# Side-chain replacements in a minibinder against an FMN-binding domain-containing protein

The target is an FMN-binding domain-containing protein from Actinomycetes.

Target sequence: MTGTATGRVSSTPYGPVQVAVTMVKGRITGIRALRTPTDAARSRQIAAMAVPRLTREALDAQGAGIDAVSGASYTSQGYVQSLQSALDRAGARAH

Starting minibinder: MVDLEEVVKEAVKNGEVGVPVGGVVLELTKSGDRFIVSIFLPKKGLEAAYLAKSPKNEEERKKAVKEIKEALKEAKKEFEEALSQ

Computed backbone of the complex, before any changes:
């Protein structure tokens, strides 16, 4: 289980969220947030605050079973859905 | 020009450092015996982050700096593609 996988785009009321993961020997070694809600200034502020926190949580937890960031519930949900999709794809490629 | 060797030294000493580098933000944060290396555009909500081992000596620091340089290059390319859609 070594490689890179891009998650599905997760739609939220504020815009799309998409992440990709890099796996080495079955562990998450990197996460990239490639699309986040940026159309409105409020959505950009929420993403700028939430995305780094979600990424840190996911790296620490080694998965998508992480807490939503307060004040960013839709962005958090979109992040988690896309991340889980990426992990599922990474697992399928490893087999 | 940011001195990445000093950035890494500061991260090892203090457990956290963040600096702007060439239009992105580079942040290193201690997580156990590793660092999370984050490269991000806050106003665009884009990020590339990876786990790196904490360097124990000068040779490992030089390797970490080389890794960060490559990661900055890769992140910039990926961010440009994401913004172009």
């Amino acid at each position: 289980m070594t490689g890179t996988a891009t998650g599905r785009v997760s739609s939220t009321p504020y815009g799309p969220v998409q992440v990709a993961v890099t796996m080495v020997k079955g562990r998450i070694t990197g996460i990239r947030a490639l699309r986040t809600p940026t159309d409105a200034a409020r959505s950009r502020q929420i993403a700028a605050m939430a995305v780094p926190r979600l990424t840190r949580e996911a790296l620490d937890a080694q998965g998508a079973g992480i807490d939503a960031v307060s004040g960013a519930s839709y962005t958090s949900q979109g992040y988690v859905q896309s991340l889980q999709s990426a992990l599922d794809r990474a697992g399928a490629r490893a087999h | 020009m940011v001195d990445l060797e000093e950035v890494v030294k500061e991260a090892v000493k203090n457990g956290e450092v963040g600096v702007p580098v060439g239009g992105v933000v580079l942040e290193l944060t201690k997580s156990g015996d590793r660092f999370i290396v984050s490269i991000f555009l806050p106003k665009k909500g884009l990020e590339a982050a990876y786990l790196a081992k904490s360097p124990k000596n000068e040779e490992e620091r030089k390797k970490a700096v080389k890794e960060i340089k490559e990661a900055l290059k890769e992140a910039k390319k990926e961010f440009e593609e994401a913004l172009s859609q």

All structures and outcomes here reflect how a predictive model sees the interface, and none is a laboratory measurement.

## Binder strands 2 and 4

The first candidate combines S31R, P42S and K43E, and its modelled interaction is much stronger than the starting design's. In binder strand 2, S31 donates a hydrogen bond to target D60, whereas the longer, charged arginine lies against D60 and forms a salt bridge. Loop positions 42 and 43 only graze target A48 and R44, before and after. The salt bridge is the likeliest explanation, although no replacement is isolated. This candidate becomes the template, the best design so far, on which subsequent replacements are made.

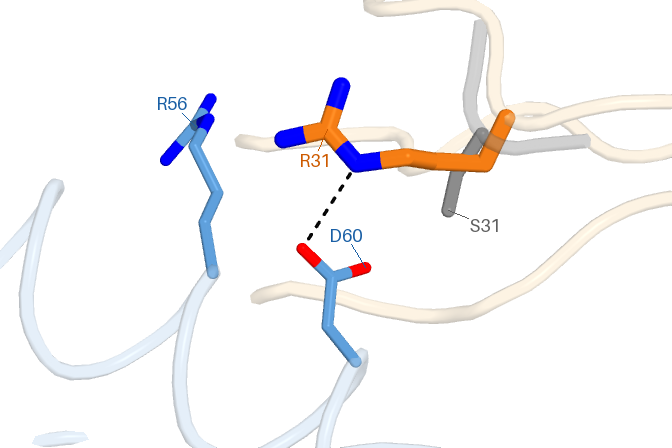
Close-up of S31R, with the old side chain in gray, the new one in orange and target R56 and D60 in blue. Throughout, dashed lines are the polar contacts of just the one model drawn; the description keeps to bonds found in a majority of the models.

E47K is predicted to weaken binding severely. In strand 4, binder E47 pairs its backbone with target A33, rests against V51 and T55, and hydrogen-bonds to T55. With lysine, the complex cannot be placed reliably. A positive charge may be unwelcome on this arginine-rich target surface, and the template keeps glutamate.

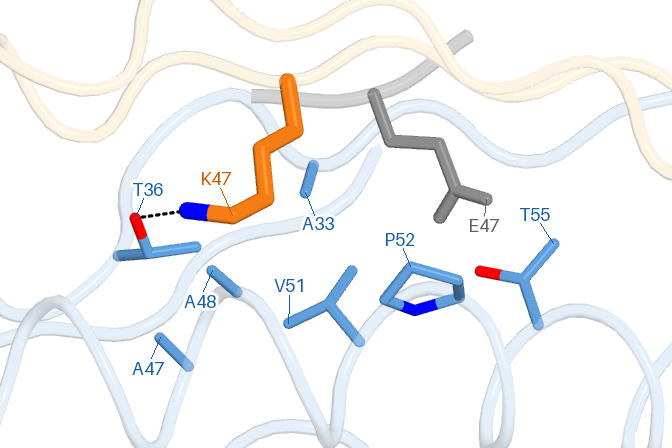
Close-up of E47K with nearby target residues, including A33, V51, P52 and T55.

A48W with Y50S gives a far poorer predicted binder and is discarded. Binder A48 sits against target R32, while Y50 brushes target T29 and G30. The candidate has no dependable binding mode. Tryptophan could crowd R32, and serine could leave strand 4 less well supported, but these effects cannot be separated.

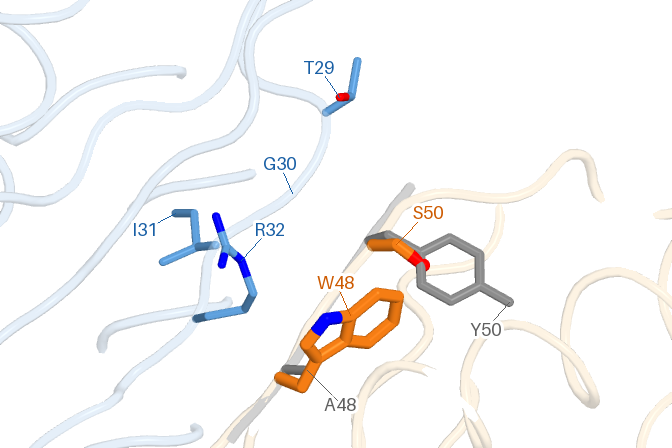
A48W and Y50S laid onto the template's pose, beside target T29, G30, I31 and R32.

## Helix 2 and the ends of strand 4

With E43K and A82T, the modelled interaction gets much weaker, so neither is retained. Binder position 43 remains at the fringe of target R44, while position 82, in helix 2, loses its faint contact with target L34. Binder L46 shifts from L34 to target V51, P52 and T55, and the hydrogen bonds from binder G45 to target T36 and binder E47 to target T55 disappear. This rearrangement at the start of strand 4 plausibly accounts for the decline, whichever replacement triggers it.

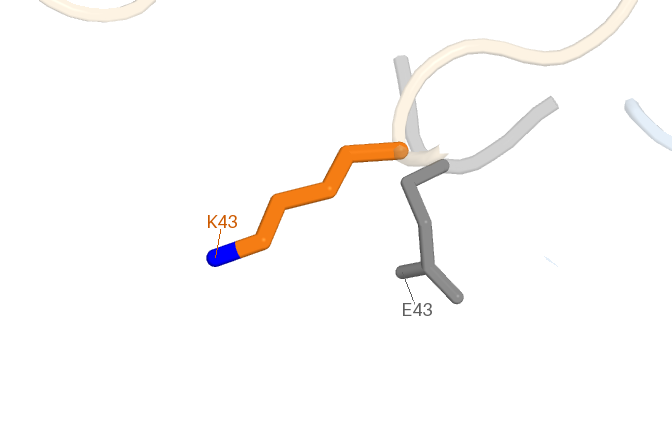
Close-up of E43K, with no target residue near enough to be drawn.

A52I is predicted to be advantageous and enters the template. Neither alanine nor isoleucine at this strand 4 position touches the target consistently, and binder E78 loses its contact with target L34. The contacts do not explain the gain. Isoleucine, a good strand former, may help indirectly by steadying the binder's sheet.

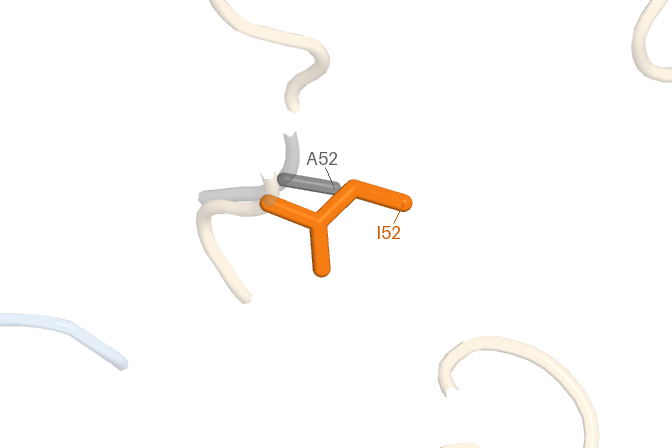
Close-up of A52I, with no target residue within drawing range.

Together, L46V and Q85V are predicted to be highly damaging. Binder V46 still meets target L34, as leucine does, but valine at the C terminus cannot make the hydrogen bond from Q85 to target R35. Binder E47 gains contact with target P52. The lost polar bond, the shorter reach at position 46, or both could be responsible. The template is unchanged.

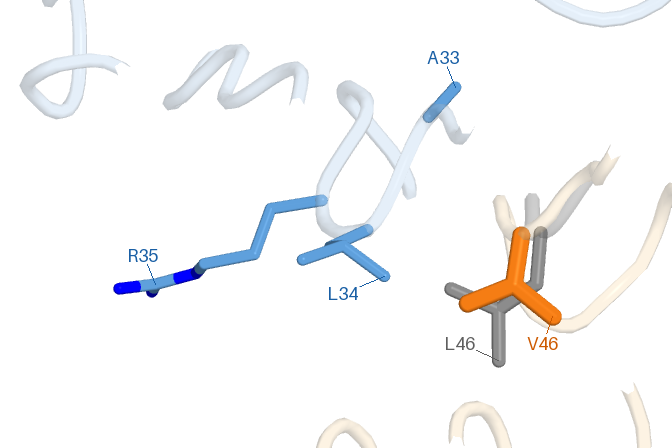
Close-up of L46V beside target A33, L34 and R35.

## Around target D60, L34 and L59

R31Y makes a far poorer predicted binder and is rejected. The template's R31 forms a salt bridge with target D60, despite lying near the like charge of target R56. Tyrosine offers a bulky, neutral ring instead, and no reliable complex emerges. Because this replacement stands alone, it shows that position 31 matters, probably through its charge pairing with D60.

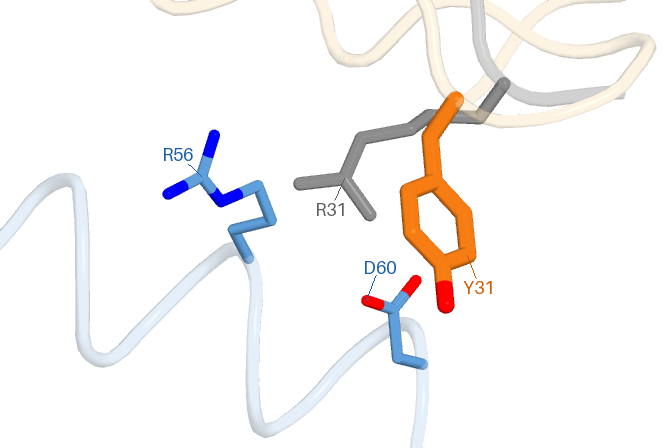
Close-up of R31Y with target R56 and D60.

The pair G18K and A82L is predicted to strengthen binding, and both are carried forward. Binder position 18, in strand 1, has no persistent target contact with either residue. At position 82, alanine scarcely reaches target L34, whereas leucine settles against it. Binder A48 meanwhile loses contact with target R32. Better hydrophobic coverage of L34 is a reasonable explanation, though G18K may also contribute.

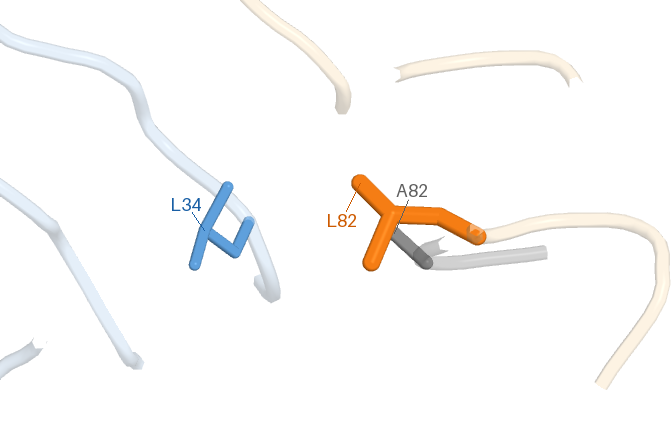
Close-up of A82L next to target L34.

Introducing I36Q and A49Q makes the modelled interaction much weaker, and the template stays as it is. Binder I36, in strand 3, lies against target R56 and L59, while binder A49 pairs its backbone with target I31. The candidate cannot be docked with confidence. Glutamine may be too polar for the surface I36 covers or too large for the space at position 49.

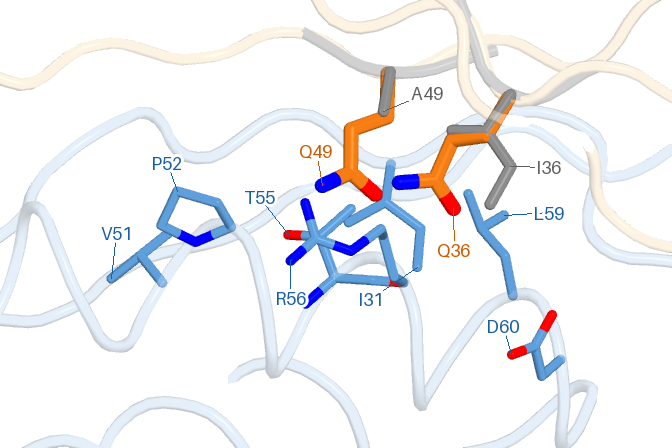
A49Q and I36Q laid onto the template's pose, with target residues including I31, T55, R56 and L59.

The combination of R31D, E47I and A49K is predicted to weaken binding sharply and is set aside. No trustworthy arrangement of the chains remains. Binder D31 would face target D60 with the same charge, I47 cannot reproduce glutamate's hydrogen bond to target T55, and K49 brings a long, charged side chain to the backbone pairing with target I31. Their individual costs are unresolved.

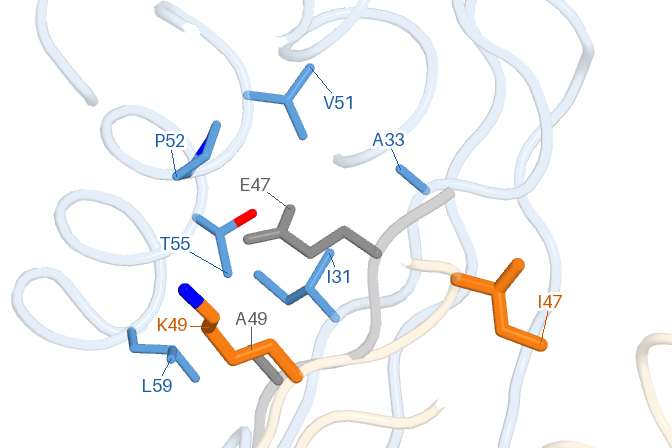
Close-up of E47I and A49K with target residues including I31, A33, T55 and L59.

## Near target P52 and R44

F40I with E74K yields a better predicted binder, which becomes the template. In binder strand 3, phenylalanine and isoleucine both contact target P52. Position 74, in helix 2, makes no lasting target contact with either charge. The contacts therefore leave the improvement unexplained. A compact, branched side chain may fit the proline better, or the charge reversal may act indirectly.

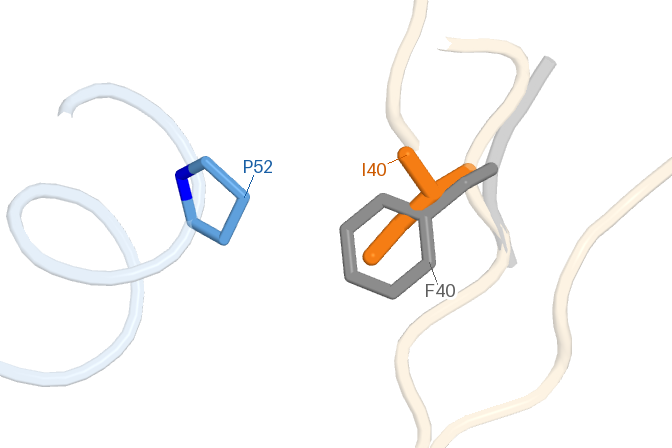
Close-up of F40I beside target P52.

E27M and E47L together are predicted to be tolerated, with no clear gain, and are not adopted. Binder position 27 gives up its salt bridge with target R56 and only skims P52 and R56. Binder L47 keeps the backbone pairing with target A33 and exchanges the T55 hydrogen bond for broader contact with V51, P52 and T55. Nonpolar packing may offset the lost polar bonds. This also suggests that the earlier E47K result reflects a poor fit for lysine more than a strict need for glutamate.

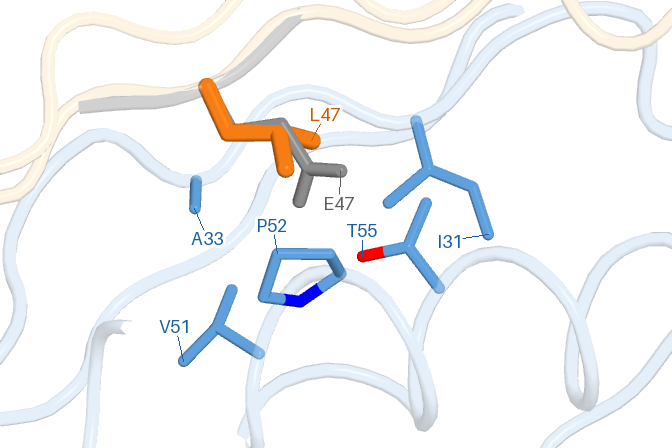
Close-up of E47L with target I31, A33, V51, P52 and T55.

E43R leaves the modelled interaction about the same, and the template retains E43. Glutamate in this binder loop lightly touches target T38 and R44, and arginine only R44. Such indifference to a charge reversal suggests a peripheral position. It also points toward A82T in the earlier E43K/A82T result, although the template and the positive residue both differ.

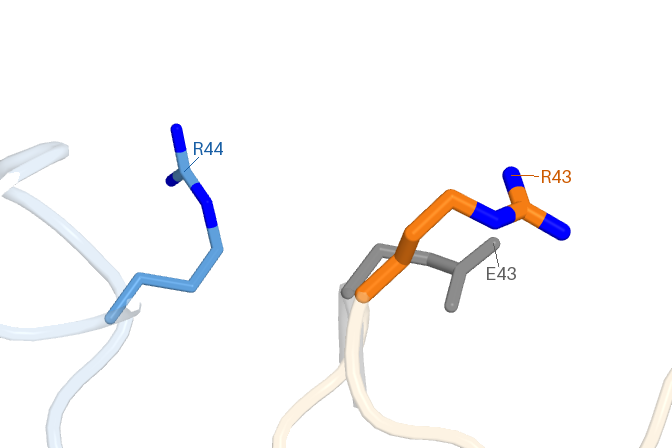
Close-up of E43R near target R44.

## The paired strands and their flanks

For R31V with Y50F, the modelled interaction becomes far weaker, and both are dropped. Binder V31 touches target D60 but cannot form a salt bridge. Binder F50 keeps tyrosine's glancing contacts with target T29 and G30 but not with R32, which binder A48 now contacts. In line with R31Y, proximity to D60 seems insufficient without a complementary charge, though Y50F may share the cost.

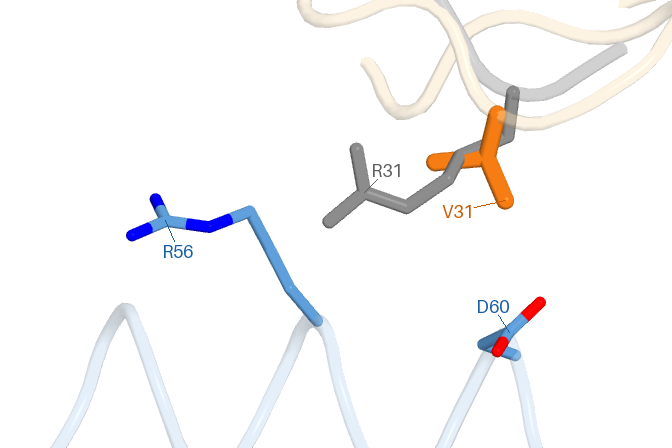
Close-up of R31V with target R56 and D60.

E43R, L51Y and E78S in combination are predicted to be very damaging, so the template stands. Binder L51 pairs its backbone with target T29 and rests on L59, while binder E78 lies along target R32 in a salt bridge. The candidate yields no credible docking. Since E43R alone is tolerated, the likelier causes are crowding by tyrosine near L59, loss of the R32 charge pairing, or both.

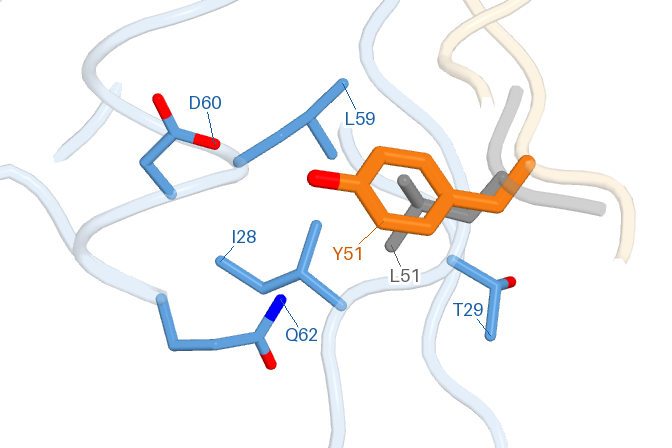
L51Y laid onto the template's pose, with target I28, T29, L59, D60 and Q62.

E27L with L82A produces a poorer predicted binder and is not kept. Binder position 27 loses its salt bridge with target R56 and makes no stable contact, while A82 hardly reaches target L34. New contacts from binder A48 and Y50 to target R32, and from binder E78 to L34, evidently do not compensate. The result fits a benefit from L82, but E27L could also contribute.

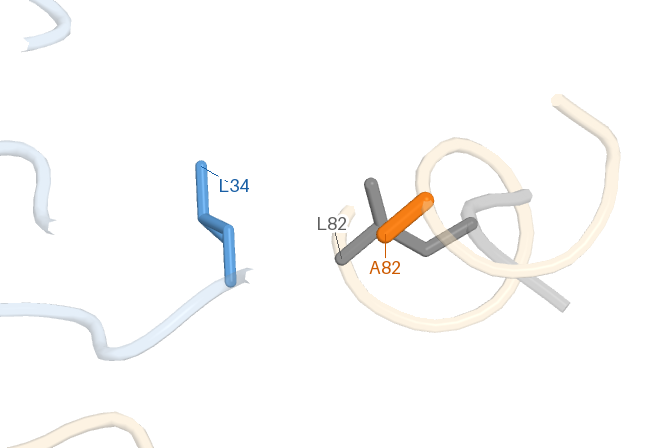
Close-up of L82A beside target L34.

## The resulting interface

The best design overall is the template established by F40I and E74K. It carries G18K, S31R, F40I, P42S, K43E, A52I, E74K and A82L, has a confidently modelled interface, and is a far better predicted binder than the starting design.

Final sequence: MVDLEEVVKEAVKNGEVKVPVGGVVLELTKRGDRFIVSIILSEKGLEAAYLIKSPKNEEERKKAVKEIKEALKKAKKEFEELLSQ

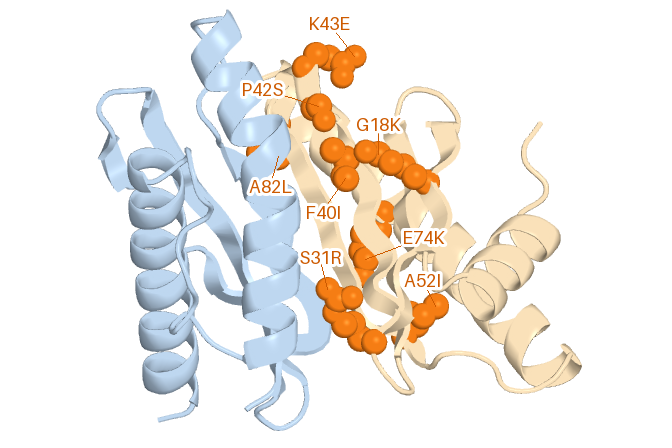
The whole final complex, with the target in pale blue, the binder in pale orange and side chains that differ from the start as orange spheres.

The predictions favor a binder that extends the target's sheet, pairing the backbones of binder positions 47, 49 and 51 with target A33, I31 and T29, with binder G45 bonding to target T36. Nonpolar side chains flank this pairing: binder L46 and L82 cover target L34, I36 and L51 cover L59, and I40 meets P52.

Among charged residues, the best-supported preference is arginine at binder position 31, opposite target D60. Binder E78 complements target R32, and binder E27 pairs with target R56 as binder T29 rests against it, although neither glutamate is tested alone. Position 47 accepts glutamate or, alongside M27, leucine against target T55. Isoleucine is favored at position 52 despite lacking steady contact, while position 43 accepts either charge.

The predictions argue most directly against lysine at binder position 47 and tyrosine at 31. With less certainty, because the replacements come in groups, they also disfavor valine or aspartate at 31, larger side chains at 48, 49 and 51, polar ones at 36 and 82, and shorter ones at 46, 78 and 82.